# A helical minibinder on a bacterial nucleotidyltransferase domain

The binder covered a surface made of one target helix, bearing both hydrophobic and charged side chains, together with a neighbouring strand and loops. The target was a bacterial polymerase beta nucleotidyltransferase domain-containing protein, and the binder was a 63-residue miniprotein that faced it with two helices. All structures and binding outcomes here came from computation, and none was measured.

Target sequence: MEYDISLWEKVVEEKRREKEAKRREVLAWAIEALKQYFADKKVKRVFLTGSILKENGFHDFSDIDVAVEGLEEDFFRTLVELEDILGRTVDLIEMEHCCFRREIEQRGLRLK

Starting binder sequence: MPSELKIRILIAALREYEKAQRDVDDFLASPDGGDYGYEYEQLSSRLERFRERFEAALAAVKA

A model of the two together, with the target as the first chain:
């Protein structure tokens, strides 16, 4: 009986490690892709935020949360292009209109 | 004929507008739904902003 519980715990841990490795891969890719994308855009600051930054917090179906300040480019054009680049749904957050701006500034990863 | 980019923008705008509407509807249906305070004002303001953006995207396709 204890061996059955131990084997289950081993399977769960292996899946956790695989998911965490995937998070790190997606994060590394997103950092470089977003830096390149926004380099020539009219925007003051860009952050990654949310679950992609949290150890064990990112799943196959997770959105990538991208926060922008002073975006002078078209909002939905930016959203569409980001989703094309990242190959998944993006939550594009305008810092001028969100109540957690300080958390993004303090805990987010600044890309521009 | 409108460009593929304009069509994709319109589809994304409709998607986000419908999501903003759903967020307001969900809030009103929740246990807190009688509280028209700060959270409702934030959700309502976002809904109005995305409605305006959807209408602009639609106008751009029609032009």
């Amino acid at each position: 009986m204890e061996y059955d519980i131990s084997l289950w715990e081993k399977v769960v841990e292996e899946k956790r490690r695989e998911k965490e490795a995937k998070r790190r891969e997606v994060l590394a890719w997103a950092i470089e892709a977003l830096k390149q994308y926004f380099a020539d855009k009219k925007v003051k600051r860009v952050f990654l935020t949310g679950s992609i930054l949290k150890e064990n917090g990112f799943h196959d179906f997770s959105d990538i949360d991208v926060a922008v300040e002073g975006l002078e480019e078209d909002f939905f054009r930016t959203l569409v292009e980001l989703e094309d680049i990242l190959g998944r749904t993006v939550d594009l957050i305008e810092m001028e209109h969100c109540c957690f701006r300080r958390e993004i500034e303090q805990r987010g990863l600044r890309l521009k | 004929m409108p460009s593929e980019l304009k069509i994709r923008i319109l589809i994304a705008a409709l998607r986000e507008y419908e999501k903003a509407q759903r967020d307001v509807d969900d809030f009103l249906a929740s246990p807190d739904g009688g509280d028209y305070g700060y959270e409702y004002e934030q959700l309502s303001s976002r809904l109005e902003r995305f409605r305006e953006r959807f209408e602009a995207a639609l106008a751009a396709v029609k032009a």

At the start, the binder's first helix lay against the target's Phe76, Arg77, Leu79 and Val80 and formed salt bridges with Glu83 and Asp84. Its second helix met the target's Phe75, Phe76, Glu94, His97 and Cys99. Each mutant was built on the best design so far, called the baseline, and compared with it. Every replacement was in the binder.

## The two helical faces

With alanine 13 to phenylalanine, glutamine 42 to leucine and arginine 49 to histidine, the binder was predicted to hold the target far less firmly. Ala13 had rested on the target's Phe76, Gln42 had grazed His97, and Arg49 had paired with Glu94 while lying against His97. The mutant could not be placed reliably on the target. Crowding at position 13 was one possible cause, but the three effects could not be separated.

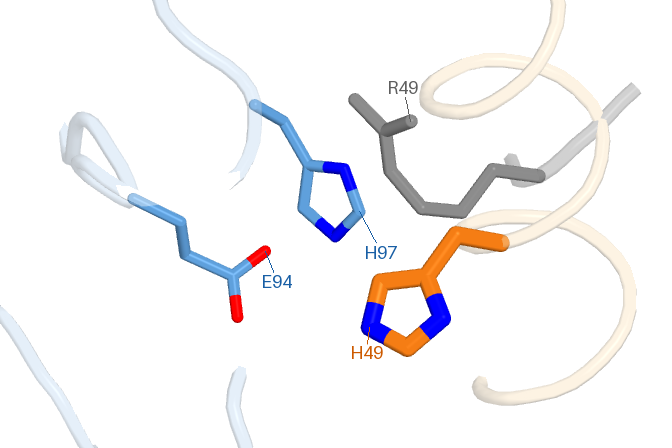
Arginine 49 to histidine near the target's Glu94 and His97, with the old side chain gray, the new one orange and target residues blue. These views use one predicted model apiece and draw its polar contacts as dashes; the text goes by what most predictions agree on, which may be fewer bonds.

Relative to the baseline, arginine 15 to asparagine was predicted to bind worse. Arg15 had formed a salt bridge with the target's Glu83, whereas the shorter, neutral asparagine made no lasting contact. The binder's Phe50 gained contact with Phe76, but this apparently did not make up for the lost charge pair.

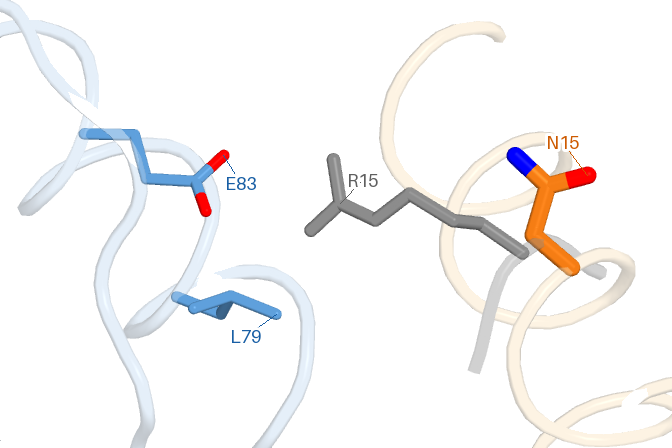
Arginine 15 to asparagine, with the target's Leu79 and Glu83.

Introducing tyrosine 38 to tryptophan was expected to leave binding essentially intact. Both rings lay against the target's Cys99, and the larger one found no additional partner. Tyrosine stayed in the baseline.

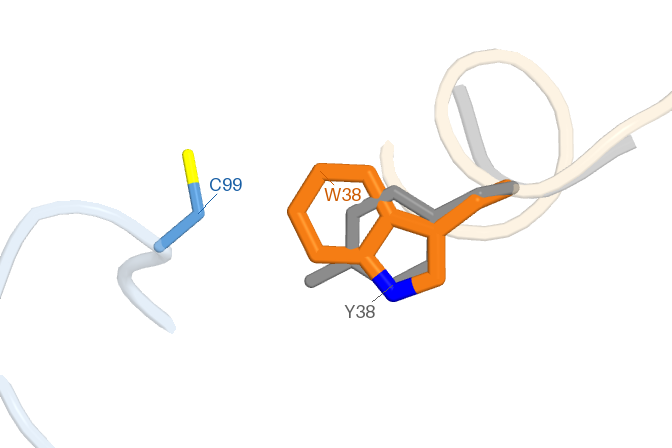
Tyrosine 38 to tryptophan beside the target's Cys99.

Modelled engagement of the target intensified with alanine 12 to leucine. Alanine had only brushed the target's Phe76 and Val80, while leucine settled against both and against Leu79, probably filling a hydrophobic space that a methyl group left open. Elsewhere, the binder's Gln42 reached Cys99 and Phe50 reached Phe76, though Ile9 lost Arg77. This mutant became the baseline.

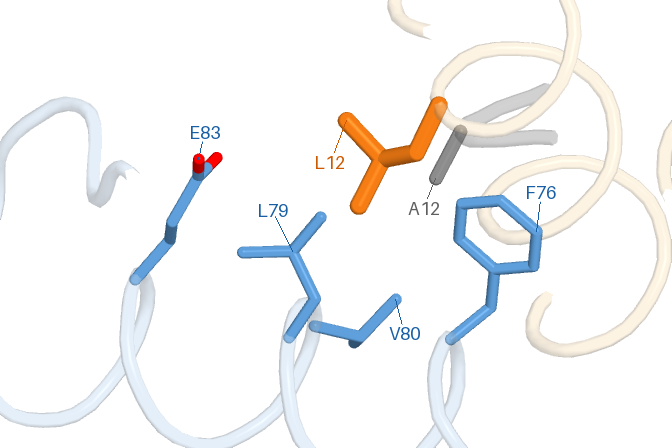
Alanine 12 to leucine among the target's Phe76, Leu79, Val80 and Glu83.

In silico, the affinity of the glutamate 16 to valine mutant was on par with the baseline. Valine kept the contact with the target's Phe76 and removed a negative charge close to Asp91, and the binder's Arg15 gained a hydrogen bond to the backbone of Val90. However, Leu12 lost Phe76 and Lys19 lost a salt bridge to Asp91. Gains and losses may have cancelled, and glutamate was retained.

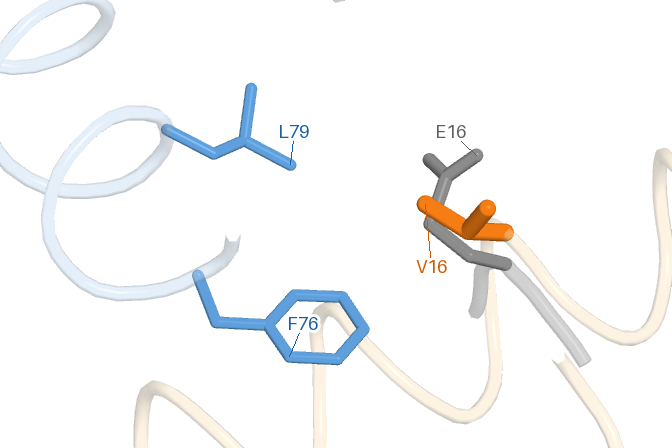
Glutamate 16 to valine, with the target's Phe76 and Leu79.

On the next prediction, isoleucine 9 to methionine made binding stronger. In the baseline, isoleucine had touched only the target's Phe76, but the longer, unbranched methionine lay against Arg77 as well. That reach plausibly outweighed the loss of contacts from the binder's Leu12 to Phe76, Lys19 to Asp91 and Gln42 to Cys99. Met9 joined Leu12 in the baseline.

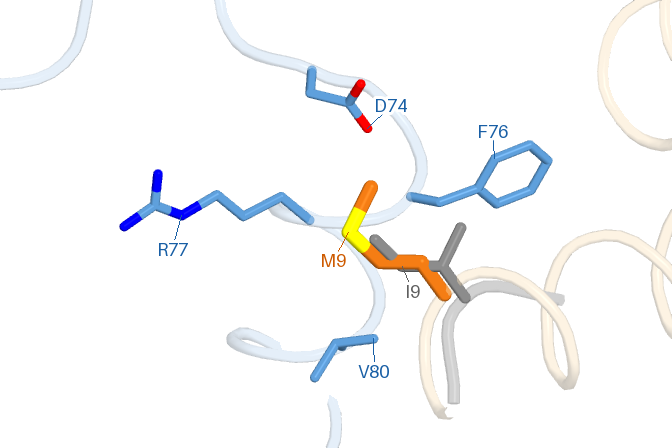
Isoleucine 9 to methionine, with the target's Asp74, Phe76, Arg77 and Val80.

## Around the target's Phe76, Glu83 and Glu94

With arginine 15 to threonine, tyrosine 38 to leucine and arginine 49 to histidine, the modelled binder held the target much less firmly. The salt bridges to the target's Glu83 and Glu94 both disappeared, although His49 still lay against His97. Position 38 lost its faint touch on Cys99, and the binder's Leu5 lost Arg77. The missing Glu83 pair echoed the asparagine mutant, but its share of the decline was unknown.

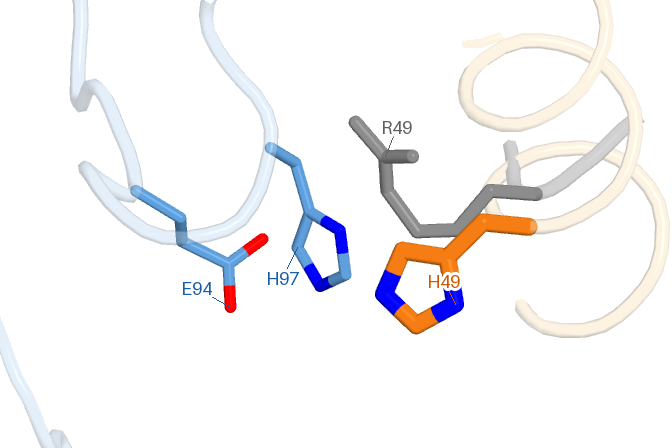
Arginine 49 to histidine, with the target's Glu94 and His97.

Against the baseline, alanine 13 to aspartate, phenylalanine 50 to tyrosine and arginine 53 to leucine were together predicted to bind far worse. All three original residues had touched the target's Phe76, with Phe50 also meeting Phe75 and Arg53 pairing with Glu94. No dependable bound arrangement emerged. Adding polar groups beside the aromatic rings and removing a salt bridge could each have contributed.

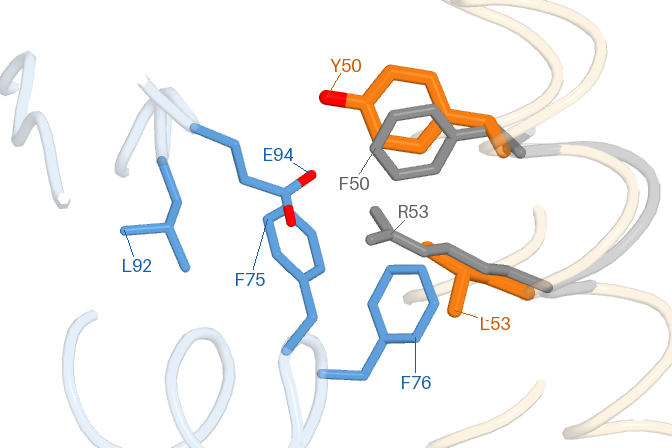
Phenylalanine 50 to tyrosine and arginine 53 to leucine, laid onto the earlier design's pose, with the target's Phe75, Phe76, Leu92 and Glu94.

Introducing leucine 5 to valine, glutamate 16 to aspartate and arginine 49 to leucine lowered predicted binding. Leu5 had covered the target's Arg77 and Val80, whereas valine merely grazed Arg77. Asp16 kept Phe76 but lost Leu79, and Leu49 kept His97 but could not pair with Glu94. New contacts from the binder's Leu12 to Phe76, Arg15 to the Val90 backbone and Arg46 to His97 seemed insufficient to offset the three shorter side chains.

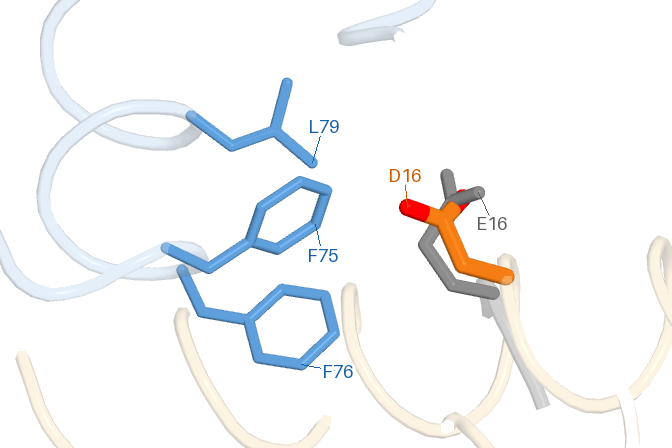
Glutamate 16 to aspartate, with the target's Phe75, Phe76 and Leu79.

Computed engagement waned sharply in the mutant combining alanine 13 to arginine, glutamate 16 to valine and arginine 53 to lysine. These positions had all bordered the target's Phe76, and the mutant had no trustworthy placement. Valine 16 had been tolerated on an earlier baseline, so suspicion fell on the other two replacements. All three mutants that enlarged Ala13 had now lacked a reliable pose, suggesting little room there, though that position was never changed alone.

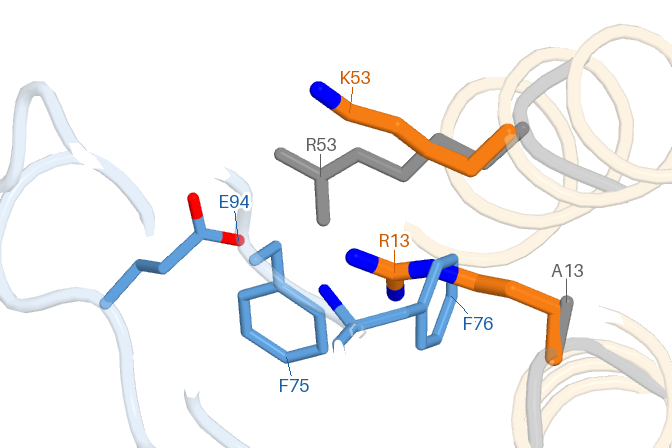
Arginine 53 to lysine and alanine 13 to arginine, laid onto the earlier design's pose, with the target's Phe75, Phe76 and Glu94.

## The rim and the charged contacts

In silico, leucine 28 to glutamate gave an affinity level with the baseline. Neither side chain made sustained contact with the target, which probably explained why the added charge mattered so little. The replacement was not kept.

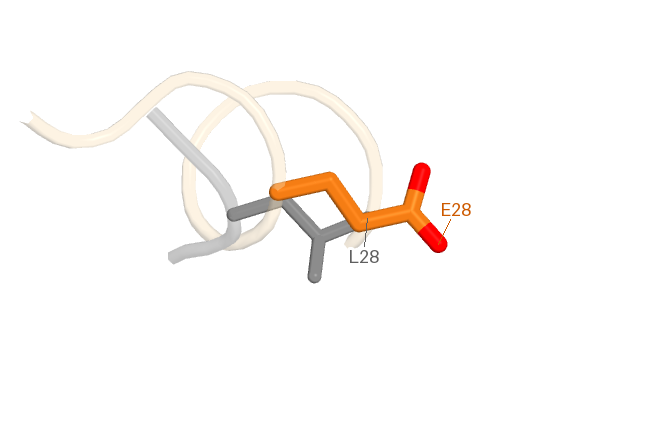
Leucine 28 to glutamate, with no target residue close enough to be drawn.

By prediction, arginine 15 to tryptophan made binding weaker. The salt bridge to the target's Glu83 was lost and the indole ring found no stable partner, although the binder's Leu12 regained Phe76. Since a small polar residue and a large aromatic one had both fallen short, the position appeared to need arginine's combination of reach and positive charge.

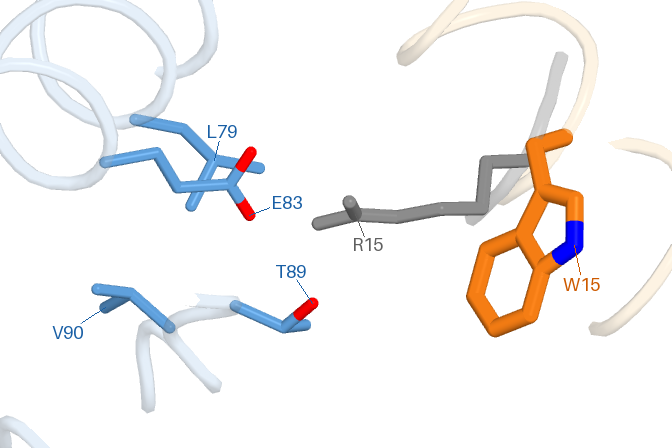
Arginine 15 to tryptophan, with the target's Leu79, Glu83, Thr89 and Val90.

With arginine 46 to asparagine, the binder was expected to hold the target about as firmly. Arg46 had no persistent target contact in this baseline and asparagine made none, so there was apparently little to lose. Arginine remained.

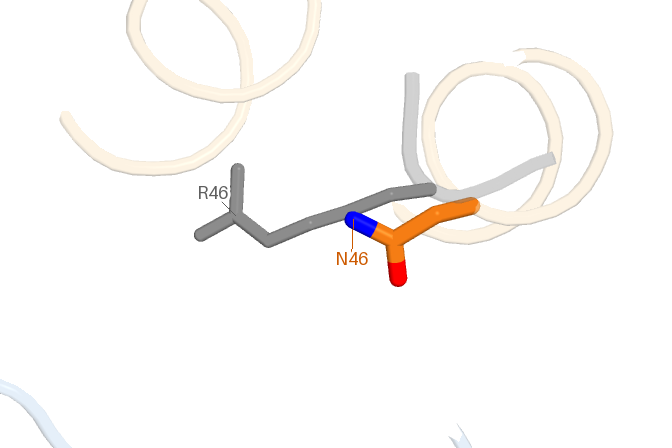
Arginine 46 to asparagine, with no target residue near enough to be shown.

Relative to the baseline, glutamate 16 to lysine was predicted to bind far worse. Glutamate had lain against the target's Phe76 and Leu79. Lysine kept Phe76, lost Leu79 and formed a salt bridge with Asp91, while the binder's Leu12 regained Phe76. These contacts did not explain so large a drop, since valine had also lacked the Leu79 contact and was tolerated. An attractive new charge pair was no guarantee of a better design.

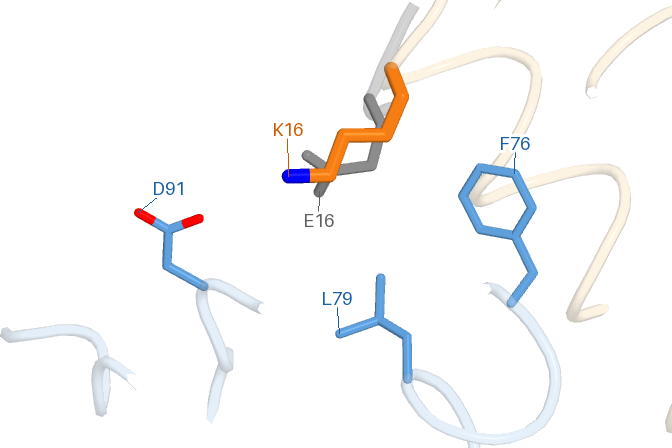
Glutamate 16 to lysine, with the target's Phe76, Leu79 and Asp91.

Introducing tyrosine 38 to histidine left modelled binding much as it was, and the baseline stood. Tyrosine had only skimmed the target's Cys99, and histidine made no regular contact. Together with the tryptophan mutant, this suggested that the position contributed little.

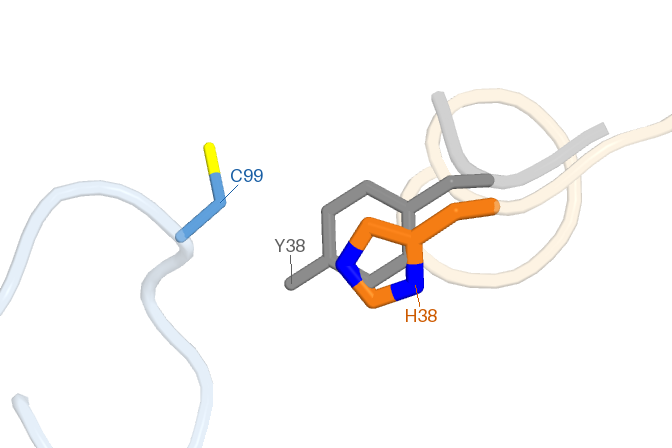
Tyrosine 38 to histidine near the target's Cys99.

Predicted engagement fell steeply with arginine 53 to aspartate. Aspartate still touched the target's Phe76, but the salt bridge to Glu94 was gone, and an acid now stood where a positive charge had complemented that glutamate. The binder's Arg49 also lost His97, while Lys19 regained Asp91. This single replacement suggested that Arg53 was an anchor, consistent with the combinations that had put leucine or lysine there.

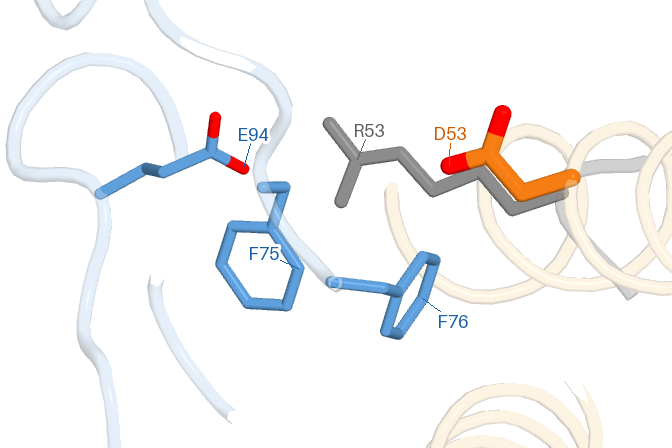
Arginine 53 to aspartate, with the target's Phe75, Phe76 and Glu94.

In silico, the mutant carrying glutamate 18 to lysine, arginine 49 to methionine and alanine 60 to aspartate improved on the baseline's affinity. Met49 kept the contact with the target's His97 and gave up the bridge to Glu94, which Arg53 still supplied. Positions 18 and 60 had no settled target contact before or after. The binder's Lys19 paired with Asp91, Glu39 and Gln42 met Cys99, and Leu5 lost Arg77. No replacement could be credited alone, and all three were carried forward.

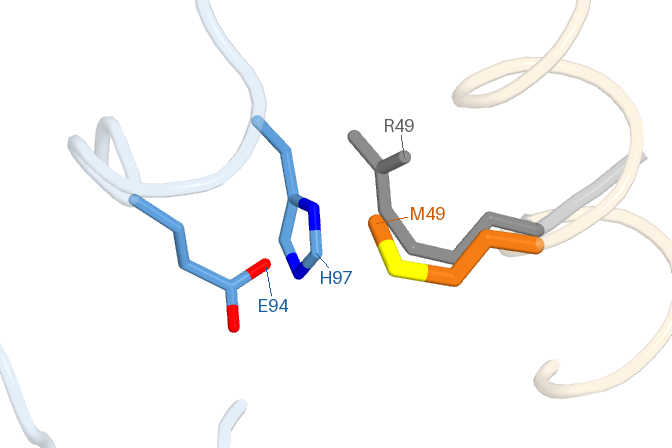
Arginine 49 to methionine, with the target's Glu94 and His97.

## The whole interface

That mutant was the best design overall, with a confidently modelled interface and far better predicted binding than the start. It carried Met9, Leu12, Lys18, Met49 and Asp60.

Final binder sequence: MPSELKIRMLILALREYKKAQRDVDDFLASPDGGDYGYEYEQLSSRLEMFRERFEAALADVKA

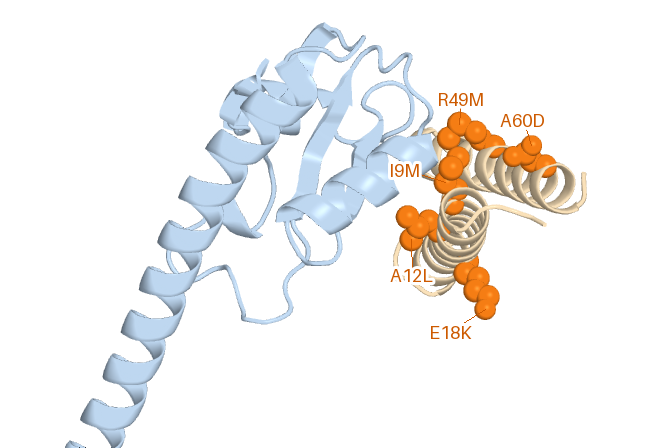
The final complex, with the target pale blue, the binder pale orange and side chains that differ from the start as orange spheres.

The predictions favored hydrophobic coverage of the target's helix. The clearest gains came from leucine at binder position 12, finally resting on Leu79 and Val80, and methionine at 9, spanning Phe76 and Arg77. The binder's Leu5 on Val80, Phe50 on Phe75 and Phe76, and small Ala13 on Phe76 completed the patch, although these were only varied in combinations.

Around that patch, the predictions favored long, positive side chains facing the target's acids, above all Arg15 for Glu83 and Arg53 for Glu94. The binder's Arg8 and Lys19 paired with Asp84 and Asp91 but were never replaced. Position 49 could forgo its salt bridge, at least as methionine in the final combination. Positions 28, 38 and 46 tolerated the single replacements tried, though Arg46 touched the target's His97 and hydrogen-bonded to its backbone in the final model.

The predictions argued against removing arginine 15 or 53, against lysine at 16, where glutamate or valine served, and more tentatively against anything larger than alanine at 13.